Client: What is the target, and where does the binder sit on it?

Consultant: It is a DUF695 domain-containing protein from Pseudomonas; the sequence may be one domain of it. The site pairs a helix with the edge of a strand. The helix offers Asp80, Glu81, Thr84, Thr87, Arg88, Leu91, Ser92 and Gln93; Ile99 lies in a loop, and Glu100, Leu101, Ser102 and Ala103 follow in the strand. So acidic residues, one key arginine and a greasy patch sit close together.

Client: The binder is a nanobody, and both chains are numbered sequentially. These are the starting sequences.
Target: MIYKGLDSISLTEKRALPFKIRIVWKYTSTGVIPERRDAIRMAEMEKLIVPAVEDKGLAKWVCTVTGGHQREWIFYAQNDEAFTARTRSALSQGGPYPIELSARRDVVLSTGSQPADNLAEVIRITPKKCVE
Starting binder: DVQLVESGGGLVQPGGSLRLSCAASGDIAIMSYMGWYRQAPGKQRELVATITRGGSTKYADSVKGRFTISRDNAKNTVYLQMNSLRPEDTAVYYCNADLRTPERVYKFYWGQGTLVTVSS

The predicted pose of the binder on its target:
Amino acid sequence: MIYKGLDSISLTEKRALPFKIRIVWKYTSTGVIPERRDAIRMAEMEKLIVPAVEDKGLAKWVCTVTGGHQREWIFYAQNDEAFTARTRSALSQGGPYPIELSARRDVVLSTGSQPADNLAEVIRITPKKCVE
Amino acid sequence: DVQLVESGGGLVQPGGSLRLSCAASGDIAIMSYMGWYRQAPGKQRELVATITRGGSTKYADSVKGRFTISRDNAKNTVYLQMNSLRPEDTAVYYCNADLRTPERVYKFYWGQGTLVTVSS
């Protein structure tokens, strides 16, 4: 698995982005990574989607995972309907891309014996936590 | 798993009419959104019209009053009736559809496009 992502996010920002969005592109290849044609088109898609969904803080691109014949882009977002609308608009300028988008609520939970309400606190993002 | 196939494009004189069709095929569930986009040479693709599963419609200002989007649920087909056509309506017209499952899985589908040319 090839992982690329943020090390952390502030607690305040994560609370503002209660949805986790997963975009999946399944590819065929002889190896672990996508063939060059798919990789170029994945980069094209990123250039369209990421600015569109990050504008005005609607979402934040958290990580990308490549392996098992798929690439996953993970975002935290304010709202899955708004995220999807901006994605549809962005994709109208390129593609088509063979992606599937899924969303779920991913609310910050208090861990241990203390609530996490300090505005300066950060949440560490590990590869396991990002893709779970 | 779902394919969208556009038809009905062609050459028409200014003031004329065309009806575009978009048939969905393959393994299909109820689409949440269907719509038409167009792309003129050298321009970005733009929204023309949308229709929701519930029948609500929206139109680009440039086509209001001239174009009508409709759907035939029995045929799983979306139409774009284009009246009072102008040279600036010349473009490749693309059908799109979105599926949203109850589990919040979103799938986006696009057709290959059909060319509409409005010229004397």

Consultant: Structures and effects here are computed, not measured: each effect rests on how a structure prediction model scores the interface. Whether any mutant really binds is unknown.

Client: What happens to affinity for the target when N96R and R104W, both in CDR3, are introduced into the binder?

Consultant: Affinity is predicted to fall. In the parent sequence, Asn96 only just reaches the target's Arg88, while Arg104 forms a salt bridge with Asp80, packs against Asp80 and Ala103, and shares a backbone hydrogen bond with Ala103. The mutant's pose is too uncertain to show what replaces these. One likely reason is charge: Arg96 would bring a positive side chain towards Arg88. The parent sequence stays as it is.

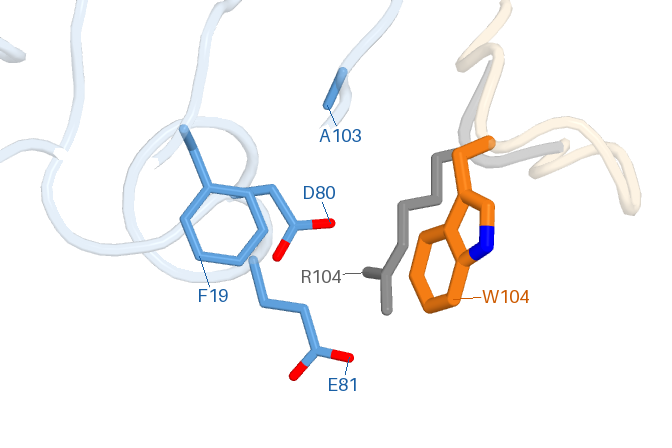
Close-up of R104W, with the old side chain in gray, the new one in orange and the target's Phe19, Asp80, Glu81 and Ala103 in blue. These views use one predicted model apiece and draw its polar contacts as dashes; the description keeps to bonds found in a majority of the models.

Client: Would N96Q together with K107R, also in CDR3, make the binder better?

Consultant: Probably, yes, according to the model. Gln96 now packs against the target's Arg88, which Asn96 hardly reached; its longer side chain may explain that. Arg107 keeps what Lys107 had, contact and a salt bridge with Glu100. Elsewhere, binder Phe108 also reaches Arg88 and the backbone of Arg45 gains a hydrogen bond to Gln93, while Trp110 loses Pro96. The two mutations can't be credited separately, and both enter the parent sequence.

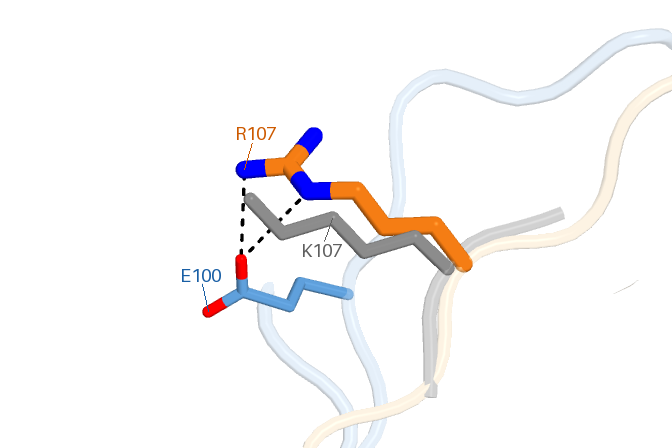
Close-up of K107R, with the target's Glu100 drawn.

Client: I'm planning to introduce D98N and Y106S in CDR3. What happens to binding?

Consultant: Predicted binding decreases sharply. Asp98 makes a salt bridge with the target's Arg88. Tyr106 hydrogen-bonds to Asp80, packs on Thr84 and Leu101, and pairs with Leu101 through the backbone. No reliable pose emerges for the mutant, so its contacts can't be read. The likely cost is that Asn98 has no charge to offer Arg88 and Ser106 no aromatic ring, though the shares can't be split. Neither mutation is kept.

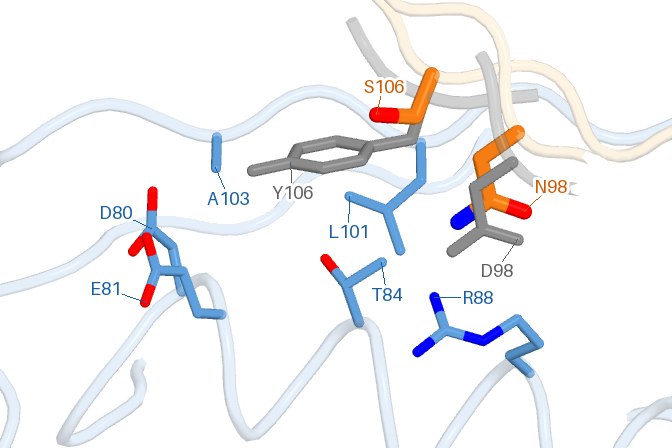
Close-up of Y106S and D98N, with the target's Asp80, Glu81, Thr84, Arg88, Leu101 and Ala103 drawn.

Client: Classify the effect of D98E with Y106K on interface affinity: enhancing, neutral, or detrimental?

Consultant: Detrimental, by prediction, though less so than the previous pair. Glu98 keeps the salt bridge with the target's Arg88 but loses the packing. Lys106 keeps only the backbone pairing with Leu101, giving up Asp80 and Thr84. Nearby, binder Arg104 loses its salt bridge with Asp80 and its backbone bond with Ala103. Lysine has no ring to replace tyrosine's, which probably matters, but the mutations came together. The parent sequence is unchanged.

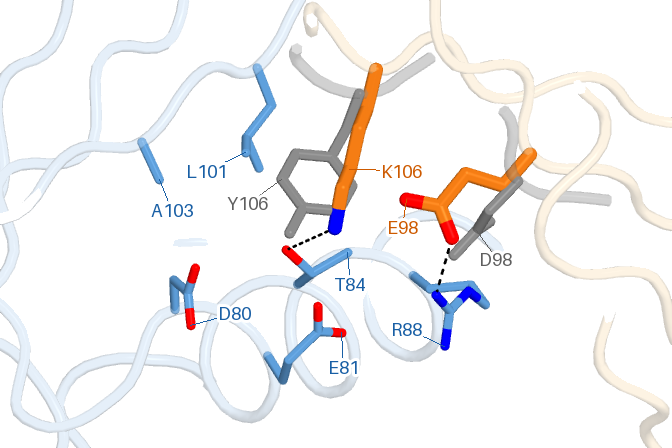
Close-up of Y106K and D98E, with the target's Asp80, Glu81, Thr84, Arg88, Leu101 and Ala103 drawn.

Client: What happens to affinity when L99T and R104L are introduced, again in CDR3?

Consultant: Affinity is predicted to rise. Residue 99 has no steady contact with the target before or after. Leu104 still packs on Ala103 and keeps the backbone hydrogen bond there, but the salt bridge Arg104 made with Asp80 is gone. The contacts therefore don't explain the gain; they suggest only that this salt bridge is dispensable. Both mutations join the parent sequence.

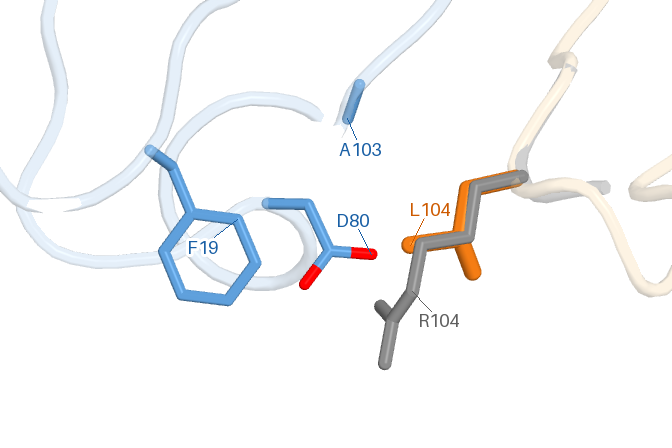
Close-up of R104L, with the target's Phe19, Asp80 and Ala103 drawn.

Client: Would R107K with F108L make the binder better?

Consultant: Probably not; it looks far worse in the model. Lys107 retains the packing and salt bridge with the target's Glu100. Phe108 packs on Thr84, Thr87, Arg88, Leu91 and Leu101, whereas Leu108 holds only Arg88. The smaller, non-aromatic side chain seems unable to fill the same space, so position 108 is the likelier culprit. The parent sequence keeps Arg107 and Phe108.

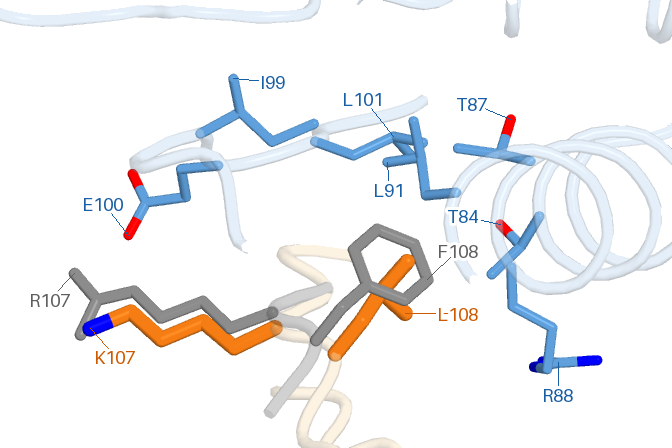
Close-up of F108L and R107K, with the target's Thr84, Thr87, Arg88, Leu91, Ile99, Glu100 and Leu101 drawn.

Client: I'm planning to introduce L104I and F108Q. What happens to binding?

Consultant: Binding is expected to decrease by a large margin. Leu104 has its packing and backbone bond at the target's Ala103, and Phe108 its broad contact with Thr84, Thr87, Arg88, Leu91 and Leu101. The mutant's interface isn't modelled with confidence, so what survives is unclear. A polar glutamine probably suits the greasy surface of Leu91 and Leu101 poorly, but L104I may contribute. Neither mutation is carried forward.

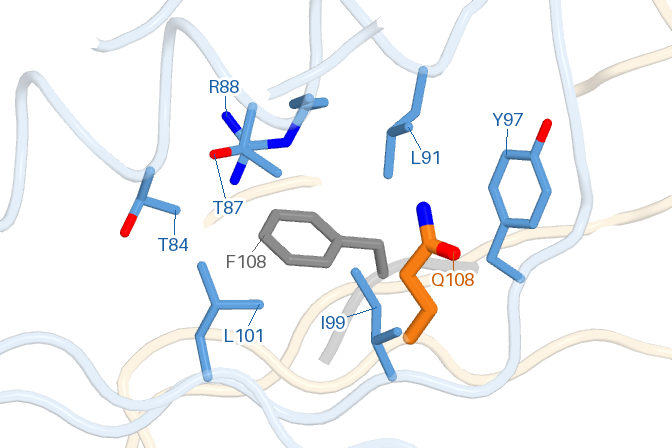
Close-up of F108Q, with the target's Thr84, Thr87, Arg88, Leu91, Tyr97, Ile99 and Leu101 drawn.

Client: Classify R107Y with F108Y: enhancing, neutral, or detrimental?

Consultant: Detrimental, and strongly so, by prediction. Arg107 starts with its salt bridge to the target's Glu100, and Phe108 with its contacts across Thr84, Thr87, Arg88, Leu91 and Leu101. The new pose is too uncertain to compare. Tyr107 can't supply the positive charge that Glu100 attracts, which is a plausible loss; how much Tyr108 adds is unknown. The parent sequence stands.

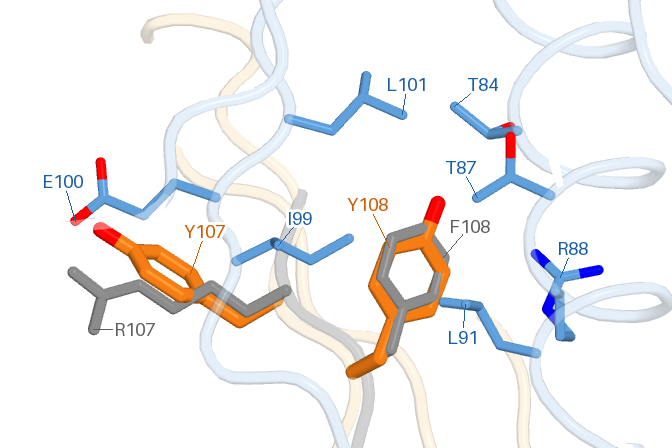
Close-up of F108Y and R107Y, with the target's Thr84, Thr87, Arg88, Leu91, Ile99, Glu100 and Leu101 drawn.

Client: What happens to affinity when M31I in CDR1 and R53L in CDR2 are introduced?

Consultant: Affinity is predicted to rise. Yet neither position has a steady contact with the target, in the parent sequence or in the mutant. The contacts offer no explanation, and the gain can't be assigned to one mutation. Ile31 and Leu53 both enter the parent sequence.

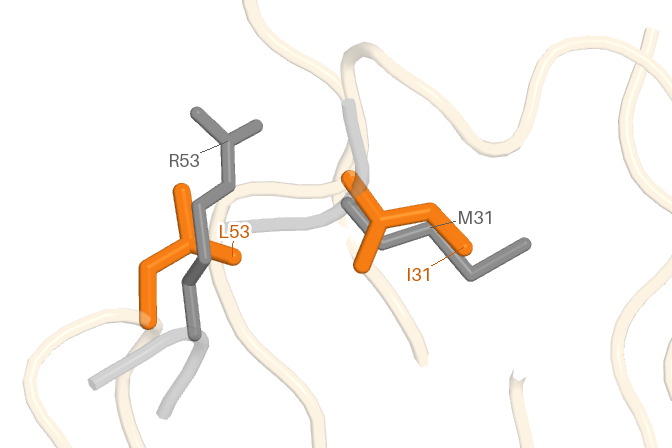
Close-up of M31I and R53L, with no target residue near enough to be drawn.

Client: Would T52D in CDR2 with P102E in CDR3 make the binder better?

Consultant: Probably not; it looks unchanged in the model. Thr52 and Pro102 don't steadily touch the target, and neither do Asp52 and Glu102. Two added negative charges away from the contact surface seem to matter little. The parent sequence keeps Thr52 and Pro102.

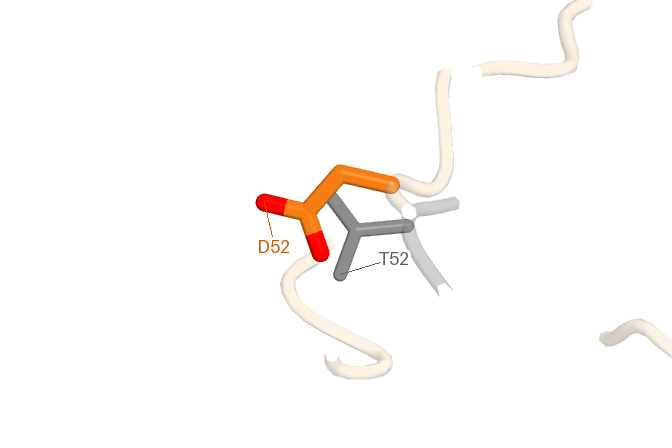
Close-up of T52D, with no target residue near enough to be drawn.

Client: I'm planning to introduce I28T in CDR1, again with T52D. What happens to binding?

Consultant: Binding is expected to stay put. Residue 28, like residue 52, lacks a steady target contact in either version, so exchanging a greasy side chain for a polar one there changes nothing visible at the interface. The parent sequence isn't altered.

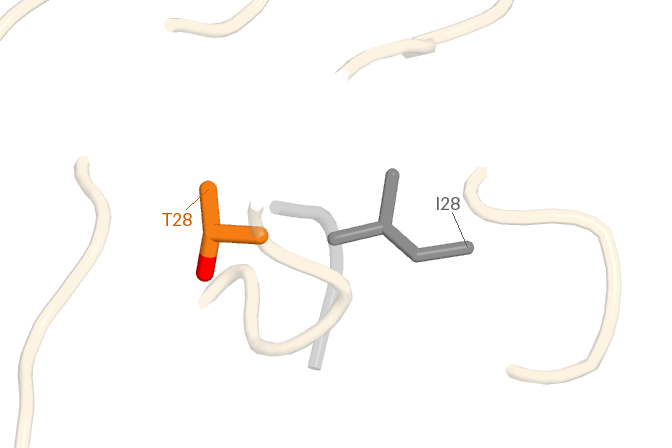
Close-up of I28T, with the old binder laid onto the new pose and no target residue near enough to be drawn.

Client: Classify L104R with V105I, both in CDR3: enhancing, neutral, or detrimental?

Consultant: Neutral, by prediction. Arg104 regains the salt bridge with the target's Asp80 while keeping the packing and backbone bond at Ala103. Ile105 packs on Glu100 just as Val105 did. The restored charge pair brings no net predicted gain, though a small effect from V105I could mask one. Leu104 and Val105 remain in the parent sequence.

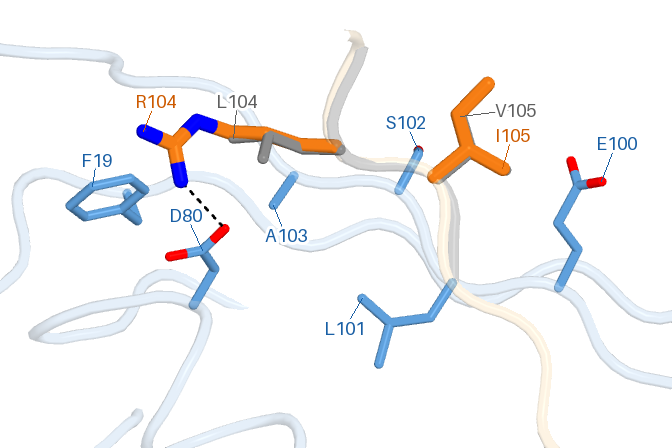
Close-up of L104R and V105I, with the target's Phe19, Asp80, Glu100, Leu101, Ser102 and Ala103 drawn.

Client: What happens to affinity when Y33D in CDR1 is combined with F108L?

Consultant: Affinity is predicted to fall steeply. Tyr33 packs on the target's Arg88, beside Phe108 with its wider set of contacts. The mutant has no dependable pose, so its interface can't be described. Both mutations remove an aromatic ring, which is probably costly, but their shares can't be told apart. The parent sequence is retained.

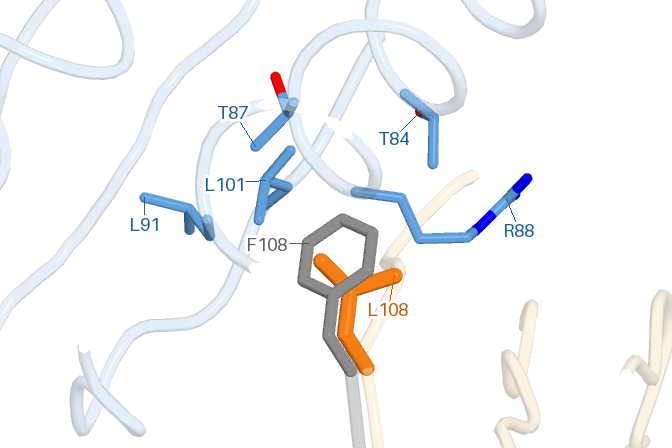
Close-up of F108L, with the target's Thr84, Thr87, Arg88, Leu91 and Leu101 drawn.

Client: Would Y33L with F108A make the binder better?

Consultant: Probably not; it looks far worse in the model. Leu33 still packs on the target's Arg88 and adds Ala85. Ala108, however, is left with a marginal touch on Arg88, having lost Thr84, Thr87, Leu91 and Leu101. Binder Arg45 also loses Ser92 and Gln93, and Asp98 its packing on Arg88. Alanine is probably too small for this spot. Neither mutation is adopted.

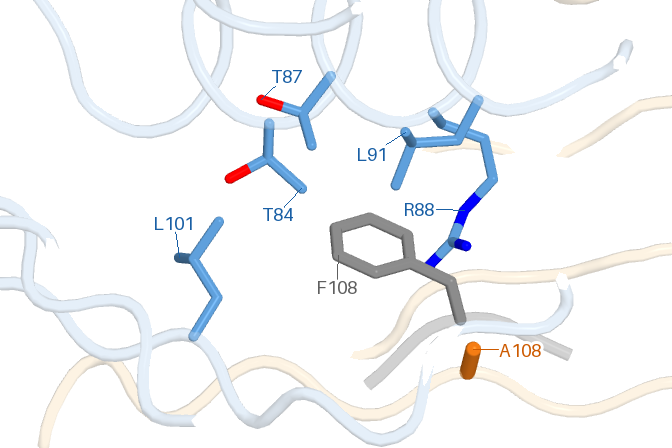
Close-up of F108A, with the target's Thr84, Thr87, Arg88, Leu91 and Leu101 drawn.

Client: I'm planning to introduce Y33E and Q96D. What happens to binding?

Consultant: Predicted binding decreases markedly, even though both new side chains form salt bridges with the target's Arg88. Glu33 also keeps Tyr33's packing there, but Asp96 loses that of Gln96, and Asp98 gives up its own salt bridge with Arg88. Perhaps three acids compete for one arginine. The parent sequence keeps Tyr33 and Gln96.

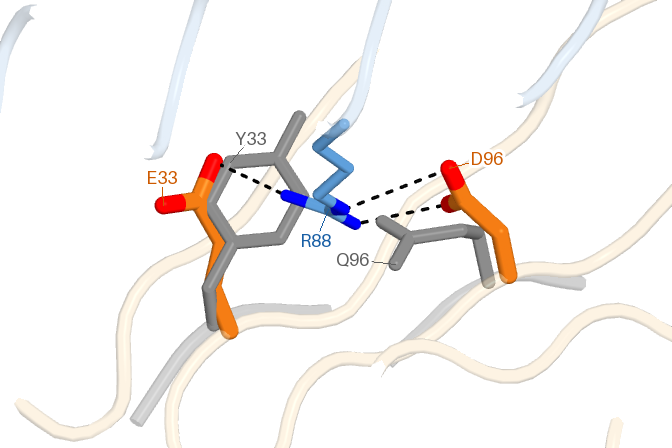
Close-up of Y33E and Q96D, with the target's Arg88 drawn.

Client: Classify D98N with Y106W: enhancing, neutral, or detrimental?

Consultant: Detrimental, by a large predicted margin. At stake are Asp98's salt bridge with the target's Arg88 and Tyr106's contacts with Asp80, Thr84 and Leu101. The model settles on no trustworthy pose, so the new contacts are unknown. Trp106 is aromatic but bulkier, and Asn98 again lacks the charge; either could be responsible. The parent sequence is kept.

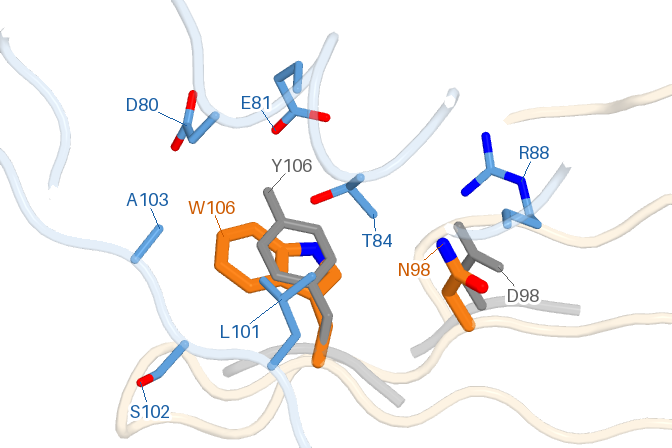
Close-up of Y106W and D98N, with the target's Asp80, Glu81, Thr84, Arg88, Leu101, Ser102 and Ala103 drawn.

Client: Which sequence comes out best overall?

Consultant: The one carrying N96Q, K107R, L99T, R104L, M31I and R53L, predicted to be far better than the start.
Best binder: DVQLVESGGGLVQPGGSLRLSCAASGDIAIISYMGWYRQAPGKQRELVATITLGGSTKYADSVKGRFTISRDNAKNTVYLQMNSLRPEDTAVYYCQADTRTPELVYRFYWGQGTLVTVSS

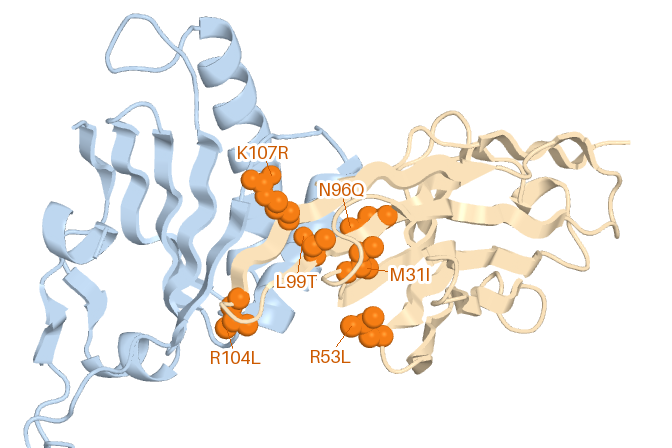
The whole complex, with the target in pale blue, the binder in pale orange and the side chains that differ from the start as orange spheres.

Client: What does this target want from a binder?

Consultant: The predictions favor a CDR3 that does most of the work. Position 108 wants phenylalanine over the target's Thr84, Thr87, Arg88, Leu91 and Leu101: Leu, Gln, Tyr and Ala all appear in much weaker mutants, though always with a partner. Position 106 favors tyrosine and position 98 aspartate, facing Arg88; they were only ever changed together, so their separate worth is open. Position 107 suits a positive side chain, Lys or Arg, against Glu100.

Around Arg88, Tyr33 and Gln96 look suitable, and extra acids there are best avoided. Position 104 tolerates Leu or Arg, so a salt bridge with Asp80 seems optional. Arg100, which pairs with Glu81, and the framework residues Tyr37, Arg45 and Trp110 at Ser92 are untested, so keeping them is the cautious choice. Positions 31 and 53 show that predicted gains can also come from outside the contacts, for reasons the model leaves unexplained.